The target is a DUF4440 domain-containing protein from Xanthomonadaceae.

Target sequence: MQVRPIRSPTLGPLLLTAALALAACARPGPEQRLRESLQALQAAVEERDADALEGALAEDFIGPGGLDRAGARRLAQASFLRYRHVGVSLGPADVRLRGDRAEVSFTAALTGGSGRLPDAARLYAVRTGWREVEGEWRLVSAEWTPRS

Starting minibinder sequence: ESLVEKAKKIFEEAKKNPDKAFEYMEAFLLLDIENAKGISPEEEEEIIELFFEFFDLLAENSQ

Predicted complex (target, then binder):
Amino acid sequence: MQVRPIRSPTLGPLLLTAALALAACARPGPEQRLRESLQALQAAVEERDADALEGALAEDFIGPGGLDRAGARRLAQASFLRYRHVGVSLGPADVRLRGDRAEVSFTAALTGGSGRLPDAARLYAVRTGWREVEGEWRLVSAEWTPRS
Amino acid sequence: ESLVEKAKKIFEEAKKNPDKAFEYMEAFLLLDIENAKGISPEEEEEIIELFFEFFDLLAENSQ
């Protein structure tokens, strides 16, 4: 998604913000906490923050091709350094919760490659496995399949 | 030997060793970063395409 969010609420400052914060003080359910963790992972990628990305992964994270948590951080850091021009957009997430586990699926679009036609974006079907420990959702597995 | 030719050789080795595809992708990225200055825009496009081919290769080995 190329639209930058508007950062400055123009509404009245603290009273409206305080009312929204009080409404949000109720503990969110497990799905909402998971969606917040997914948003944090997306933000880490968008901000090119390899340490934040590593923090979203469980210690026992397993990815494709022998990728583990430490490898994911190293790969992300190198990729962020070299490929700042590659954009990532995530489609709507499908969340399936089962106790302290969840499966999250979505389509990812990667853009800004060679500019070869008609290759505007590369699409991947992404499936992720998550585990919640002490109220913190961490990514334990990820896999993706090219759609285009 | 150009950067593109060296990068393609790494990719070919990764295809032969799918259990280690991540390690080969890391080697590719380090080579690419080391040589990023001084490549032509044409070479840049070929390297970016290889980056995506590595990403696809990892996807094939995620099952």

All structures and binding outcomes here are computed predictions, not measurements.

## Candidate 1

Problem: Does predicted binding go up, down or stay flat with Phe51 to Glu and Phe55 to Gly, in the binder's third helix?

Solution: Down, sharply. Phe51 rested against the target's Ser79 and Tyr83, and Phe55 against its Leu110, Tyr124 and Trp144. Glu51 gains a salt bridge to target Arg82 and a hydrogen bond to Tyr83, but Gly55 holds nothing. Polar bonds apparently cannot replace the buried rings, though either mutation could be responsible.

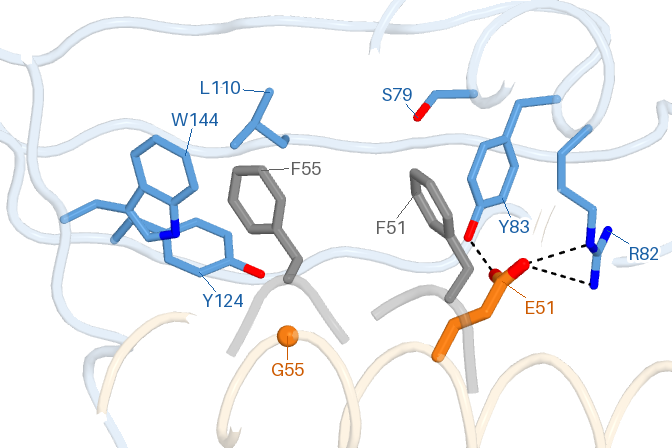
Phe51 to Glu and Phe55 to Gly near Arg82, Tyr83 and Trp144, with old side chains gray, new ones orange and target residues blue. These views use one predicted model apiece and draw its polar contacts as dashes; the description keeps to bonds found in a majority of the models.

## Candidate 2

Problem: Do the predictions make Ala21 to Ile, in the second helix, with Leu58 to Lys, in the third, a priority?

Solution: No, predicted binding falls steeply. Ala21 grazed the target's Gly65, while Ile21 finds no lasting partner. Lys58 keeps leucine's contact with target Pro64 but loses Trp144, so a charge may suit this nonpolar patch poorly.

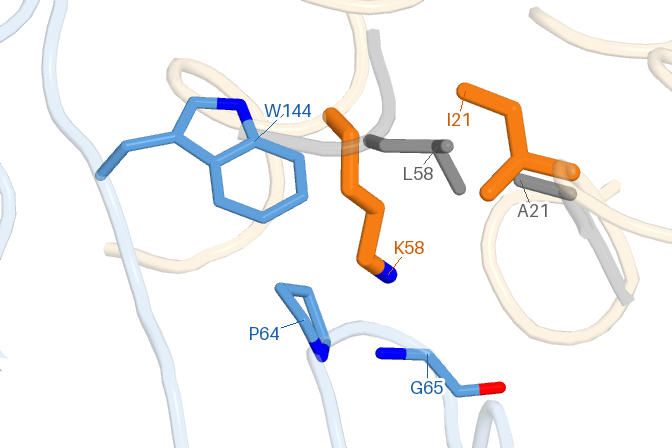
Leu58 to Lys and Ala21 to Ile, with target Pro64, Gly65 and Trp144.

## Candidate 3

Problem: Does Phe22 to Met, in the second helix, give stronger predicted binding than the current lead, still the starting design?

Solution: No, modelled binding weakens. Methionine still touches the target's Leu67 and Leu75, but loses Gly71 and a backbone hydrogen bond to Gly65. Since side chains do not make that bond, the binder may be sitting differently.

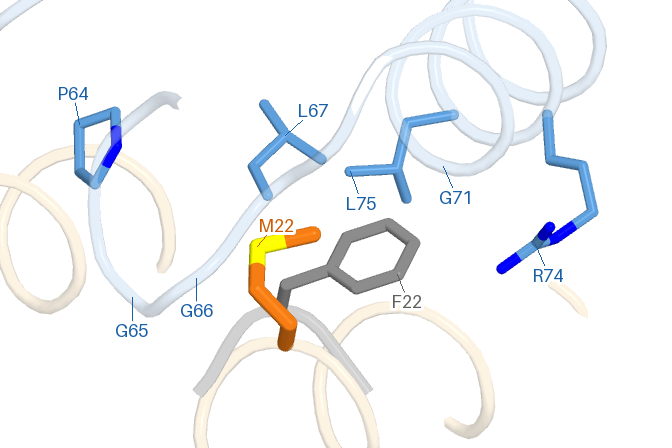
Phe22 to Met beside target Gly65, Leu67, Gly71 and Leu75.

## Candidate 4

Problem: Would Ile48 to Leu and Ala59 to Gly, both in the third helix, help or hurt the modelled interaction?

Solution: Help, and this becomes the current lead. Leu48 keeps the target's Tyr83 but releases His85. Gly59 only brushes target Pro64 and Trp144, where alanine pressed on Trp144 and Pro146, and binder Leu58 now reaches target Gly65. Removing a methyl group may let the helix settle, but neither mutation is tested alone.

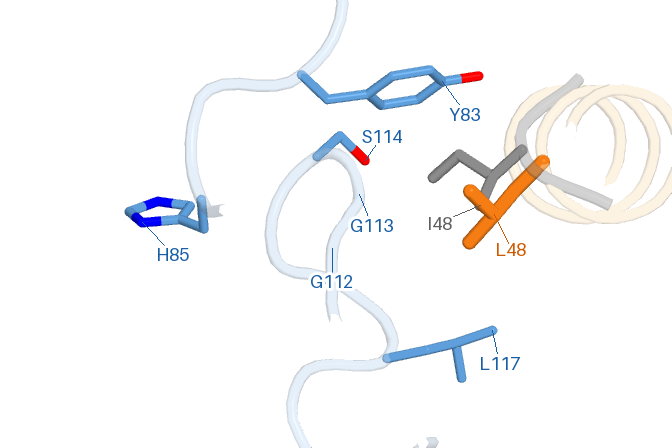
Ile48 to Leu near target Tyr83 and His85.

## Candidate 5

Problem: Which way does Asp56 to Pro, in the third helix, move predicted binding?

Solution: Far down. Contact with the target's Pro146 survives, but the hydrogen bond to its Tyr124 disappears. Proline also lacks the backbone NH that a helix needs, so distortion may add to the cost.

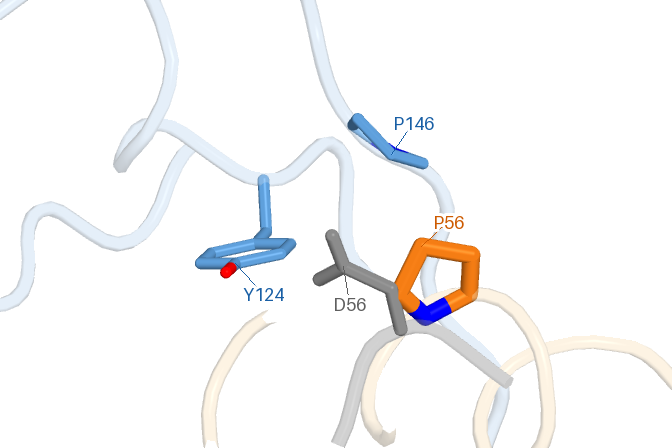
Asp56 to Pro beside target Tyr124 and Pro146.

## Candidate 6

Problem: Should Phe22 to Gln move up the list of binders to make?

Solution: There is no particular reason; predicted binding is about unchanged, and the lead stays. Glutamine keeps the target's Leu67 but gives up Gly71 and Leu75, and binder Glu26 picks up Leu75. The aromatic ring appears dispensable.

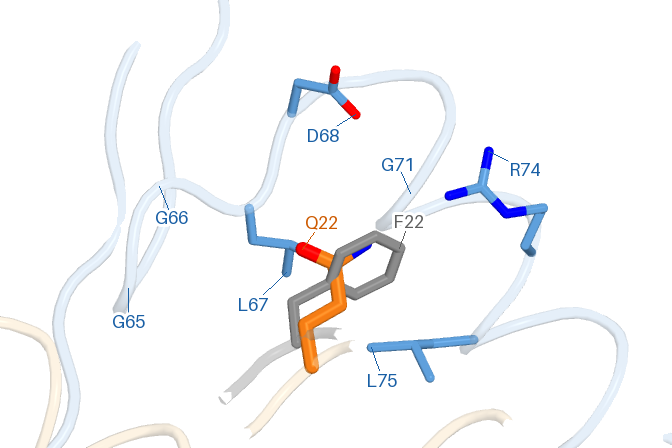
Phe22 to Gln near target Leu67, Gly71 and Leu75.

## Candidate 7

Problem: Is stronger binding expected from Asp19 to Leu, in a loop, with Leu29 to His, in the second helix?

Solution: No, predicted binding is far weaker. Asp19 skimmed the target's Gly65 and Gly66, and Leu29 lay against its Leu75 and Ala78. The variant cannot be placed reliably, so its contacts are unknown. A polar histidine on that greasy surface is one plausible cause.

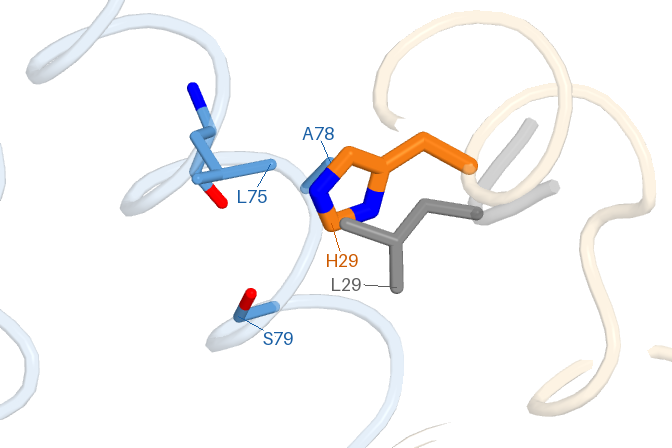
Leu29 to His, laid onto the earlier design's pose, with target Leu75, Ala78 and Ser79.

## Candidate 8

Problem: Would Glu44 to Ala, in the third helix, help or hurt in the model?

Solution: Hurt, badly. Glu44 formed a salt bridge with the target's Arg82 and a hydrogen bond with its Ser114. Alanine can form neither and only grazes target Arg116. Nearby packing loosens too, suggesting that the carboxylate anchors this region.

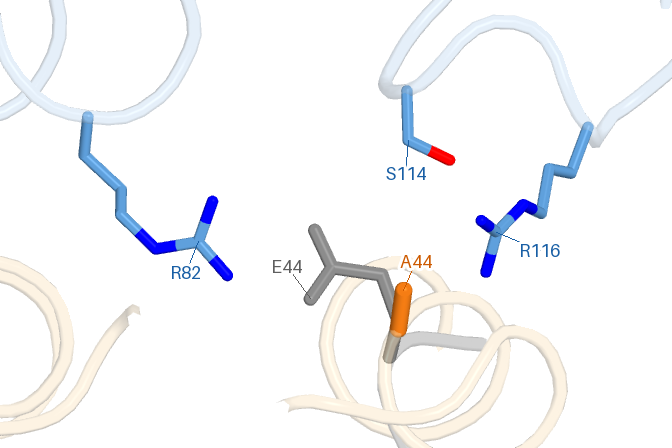
Glu44 to Ala with target Arg82, Ser114 and Arg116.

## Candidate 9

Problem: Up, down or flat: what is predicted for Leu29 to Phe with Leu58 to Ala?

Solution: Down, by a wide margin. Phe29 keeps the target's Leu75 and Ala78 and adds Ser79 and Tyr83. Ala58, however, scarcely reaches the patch of Pro64, Gly65 and Trp144 that leucine covered. The loss there may outweigh the gain, or the larger ring may crowd the interface.

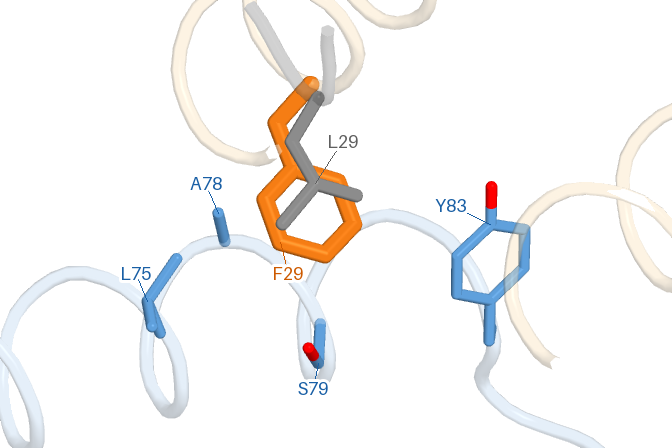
Leu29 to Phe against target Leu75, Ala78, Ser79 and Tyr83.

## Candidate 10

Problem: Does Ala21 to Asn with Phe51 to Leu deserve priority?

Solution: No, expected binding drops heavily. The model finds no trustworthy arrangement of the complex. Ala21 lay just beside the target's Gly65, and Phe51 against its Ser79 and Tyr83. Leucine may be a poor substitute for the ring, but asparagine could equally be at fault.

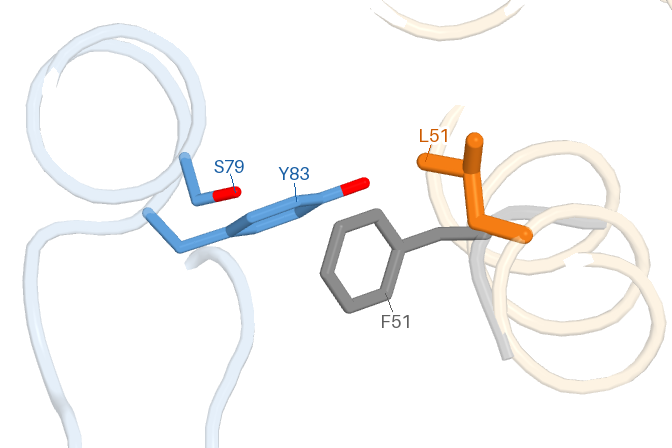
Phe51 to Leu, laid onto the earlier design's pose, with target Ser79 and Tyr83.

## Candidate 11

Problem: Does Ala21 to Glu alone bind more strongly than the current lead in the predictions?

Solution: No, predicted binding weakens. The light touch on the target's Gly65 goes, and binder Leu58 loses Gly65 as well. Together with the isoleucine and asparagine candidates, this suggests that position 21 prefers a small residue.

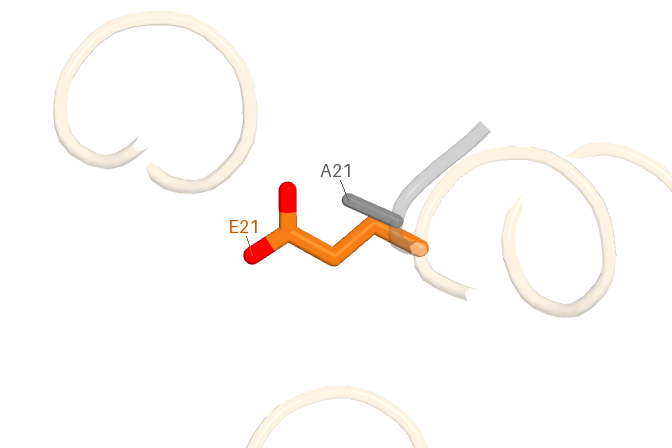
Ala21 to Glu, with no target residue close enough to draw.

## Candidate 12

Problem: Is Leu58 to Glu expected to help or hurt?

Solution: Hurt, severely, and the binder's placement becomes uncertain. Leucine covered the target's Pro64, Gly65 and Trp144, where burying a carboxylate would be costly. This mutation stands alone, so it supports what lysine and alanine hinted: the site seems to need a sizeable hydrophobic side chain.

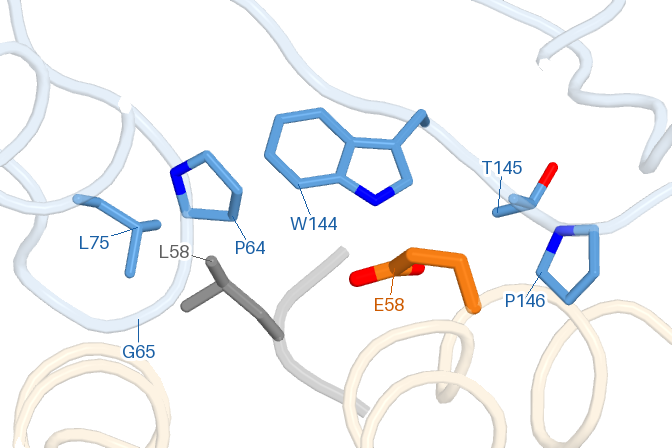
Leu58 to Glu, laid onto the earlier design's pose, near target Pro64, Gly65 and Trp144.

## Candidate 13

Problem: How does predicted binding respond to Phe52 to Asp, in the third helix?

Solution: It goes far down. Phe52 lay against the target's Arg122, and aspartate keeps that contact and adds a salt bridge. An exposed ion pair competes with water, however, and probably repays less than a broad ring shielding the arginine.

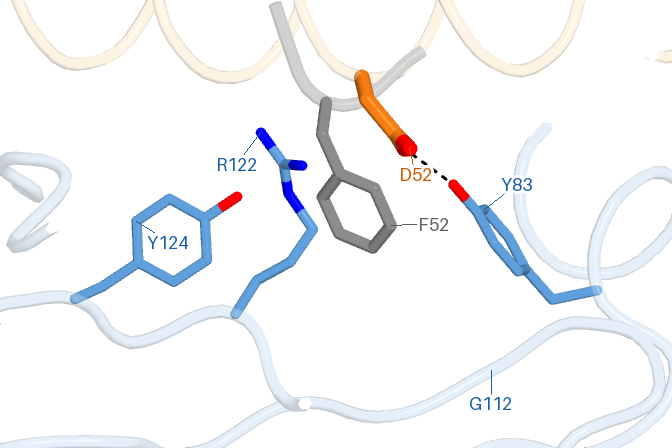
Phe52 to Asp near target Arg122 and Tyr124.

## Candidate 14

Problem: Should Gly59 to Met be prioritized?

Solution: No, computed binding falls greatly. Methionine presses on the target's Pro64 and Trp144, which glycine only brushed, while binder Leu29 loses target Leu75. The added bulk may wedge the partners apart, so more local contact need not mean a better fit.

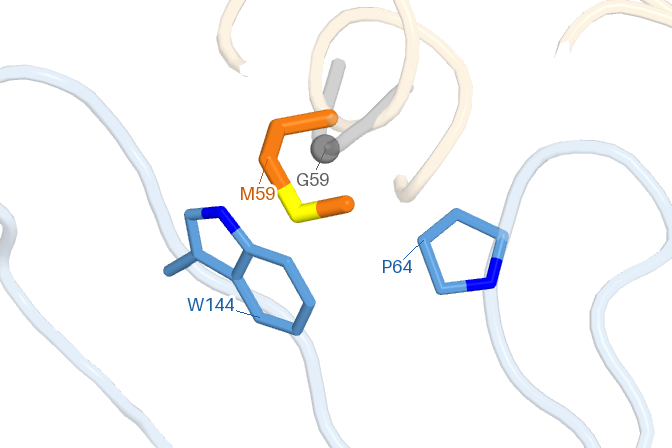
Gly59 to Met against target Pro64 and Trp144.

## Candidate 15

Problem: Does Phe22 to Ala bring stronger predicted binding?

Solution: Yes, and it becomes the current lead. Alanine gives up the target's Gly71 and Leu75, keeps Leu67, and restores the backbone hydrogen bond to Gly65 that the previous lead lacked. Neither methionine nor glutamine brought a predicted gain, so smallness may be what lets the backbones meet favorably.

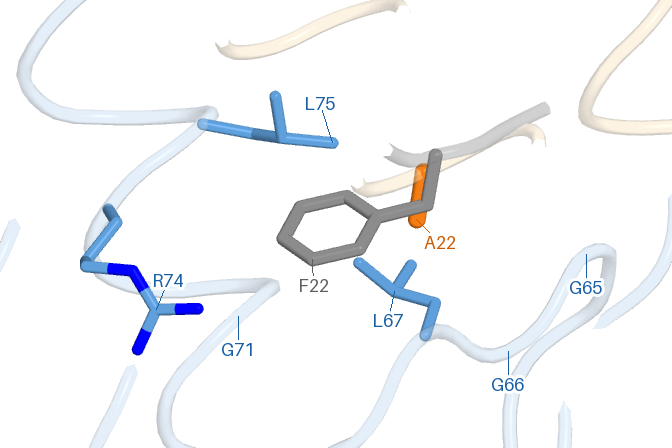
Phe22 to Ala near target Gly65, Leu67 and Leu75.

## Candidate 16

Problem: Would Ala22 to Lys with Glu60 to Ile, in the third helix, help or hurt the predicted interaction?

Solution: Hurt, greatly. Lys22 touches the target's Gly66 and Leu67 and hydrogen bonds to Gly65, but the backbone-to-backbone bonds from binder positions 21 and 22 to Gly65 are gone. Ile60 touches target Pro146, as glutamate did. The lost backbone pairing is a likely cause, though the mutations are not separated.

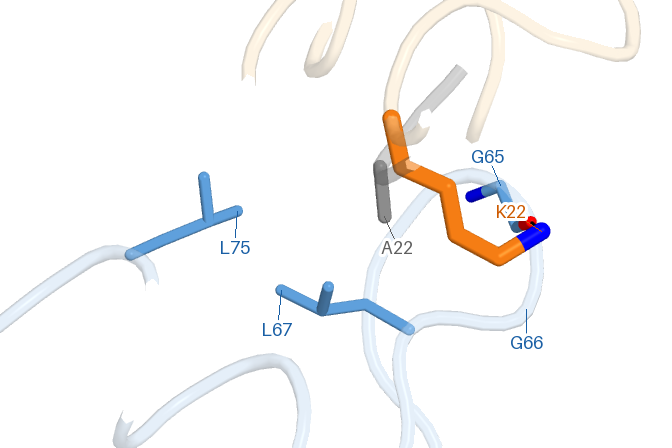
Ala22 to Lys beside target Gly65, Gly66 and Leu67.

## Candidate 17

Problem: Where does predicted binding go with Asp19 to Lys and Pro41 to Asp, at the start of the third helix?

Solution: Up, making this the current lead. Lys19 keeps aspartate's backbone hydrogen bond to the target's Gly66. Pro41 had no stable partner, whereas Asp41 forms a salt bridge with target Arg116 and touches Leu117. Binder Ile39 and Glu44 also engage that loop. The new contacts point toward Asp41, but Lys19 may contribute.

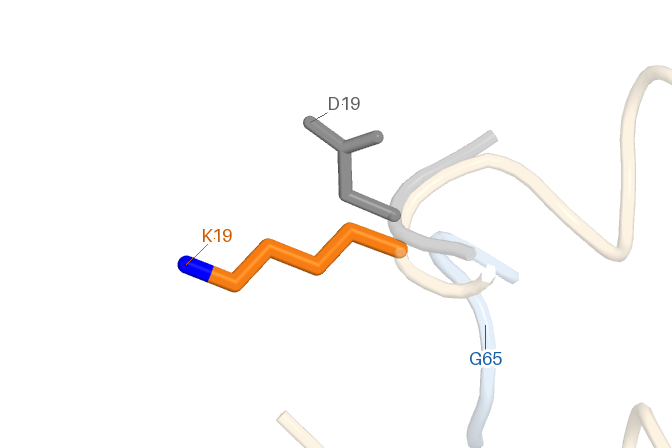
Asp19 to Lys near target Gly65.

## Candidate 18

Problem: Is Glu26 to Leu, in the second helix, with Ala36 to Glu, in the following loop, worth prioritizing?

Solution: No, predicted binding falls. Leu26 still touches the target's Arg74 and Leu75 but forfeits the salt bridge to Arg74. Glu36 trades alanine's packing against target Arg82 for a salt bridge, while the binder loses contacts with Ser114, Arg116 and Leu117. Arg82 already has acidic partners, so another may add little.

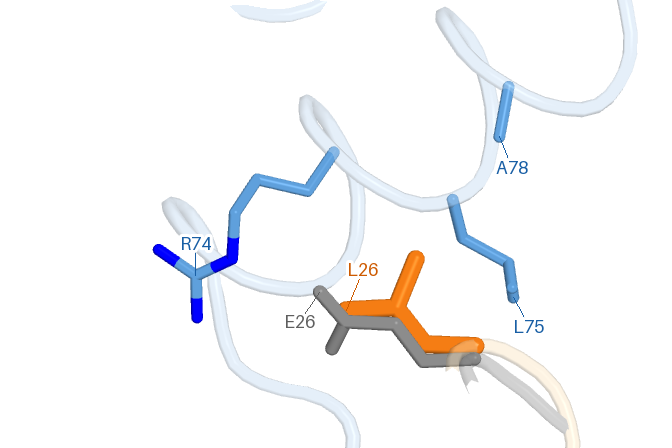
Glu26 to Leu with target Arg74, Leu75 and Ala78.

## What the predictions favor

The best design overall is candidate 17, carrying Asp19 to Lys, Phe22 to Ala, Pro41 to Asp, Ile48 to Leu and Ala59 to Gly. Its predicted binding is far better than the start's, and its interface is modelled with confidence.

Final sequence: ESLVEKAKKIFEEAKKNPKKAAEYMEAFLLLDIENAKGISDEEEEEILELFFEFFDLLGENSQ

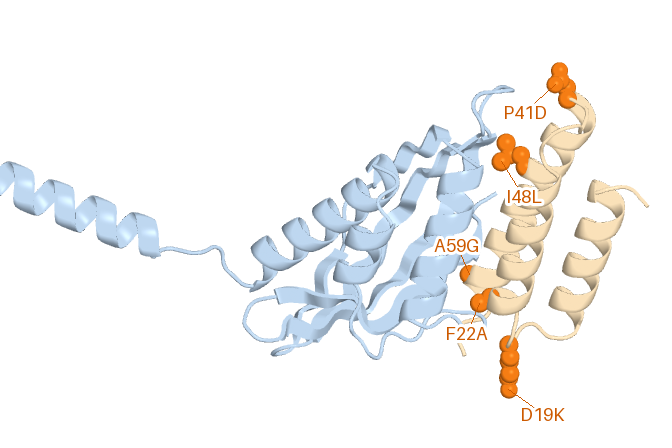
The final complex, with the target pale blue, the binder pale orange and side chains that differ from the start as orange spheres.

The predictions favor a hydrophobic core on the binder: Leu58 against the target's Pro64 and Trp144, Phe52 against Arg122, and, on evidence from paired mutations, Phe51 against Tyr83, Phe55 against Trp144 and Leu29 against Leu75. Around it, they favor acidic binder residues facing polar target groups: Glu44 at Arg82 and Ser114, Asp56 at Tyr124, and probably Asp41 at Arg116 and Glu26 at Arg74.

Small residues suit binder positions 21, 22 and 59, where the final backbone hydrogen bonds to the target's Gly65 and Trp144. The modelled results argue against adding bulk there, putting proline at position 56, or trading the hydrophobic core for charges, even when a salt bridge results.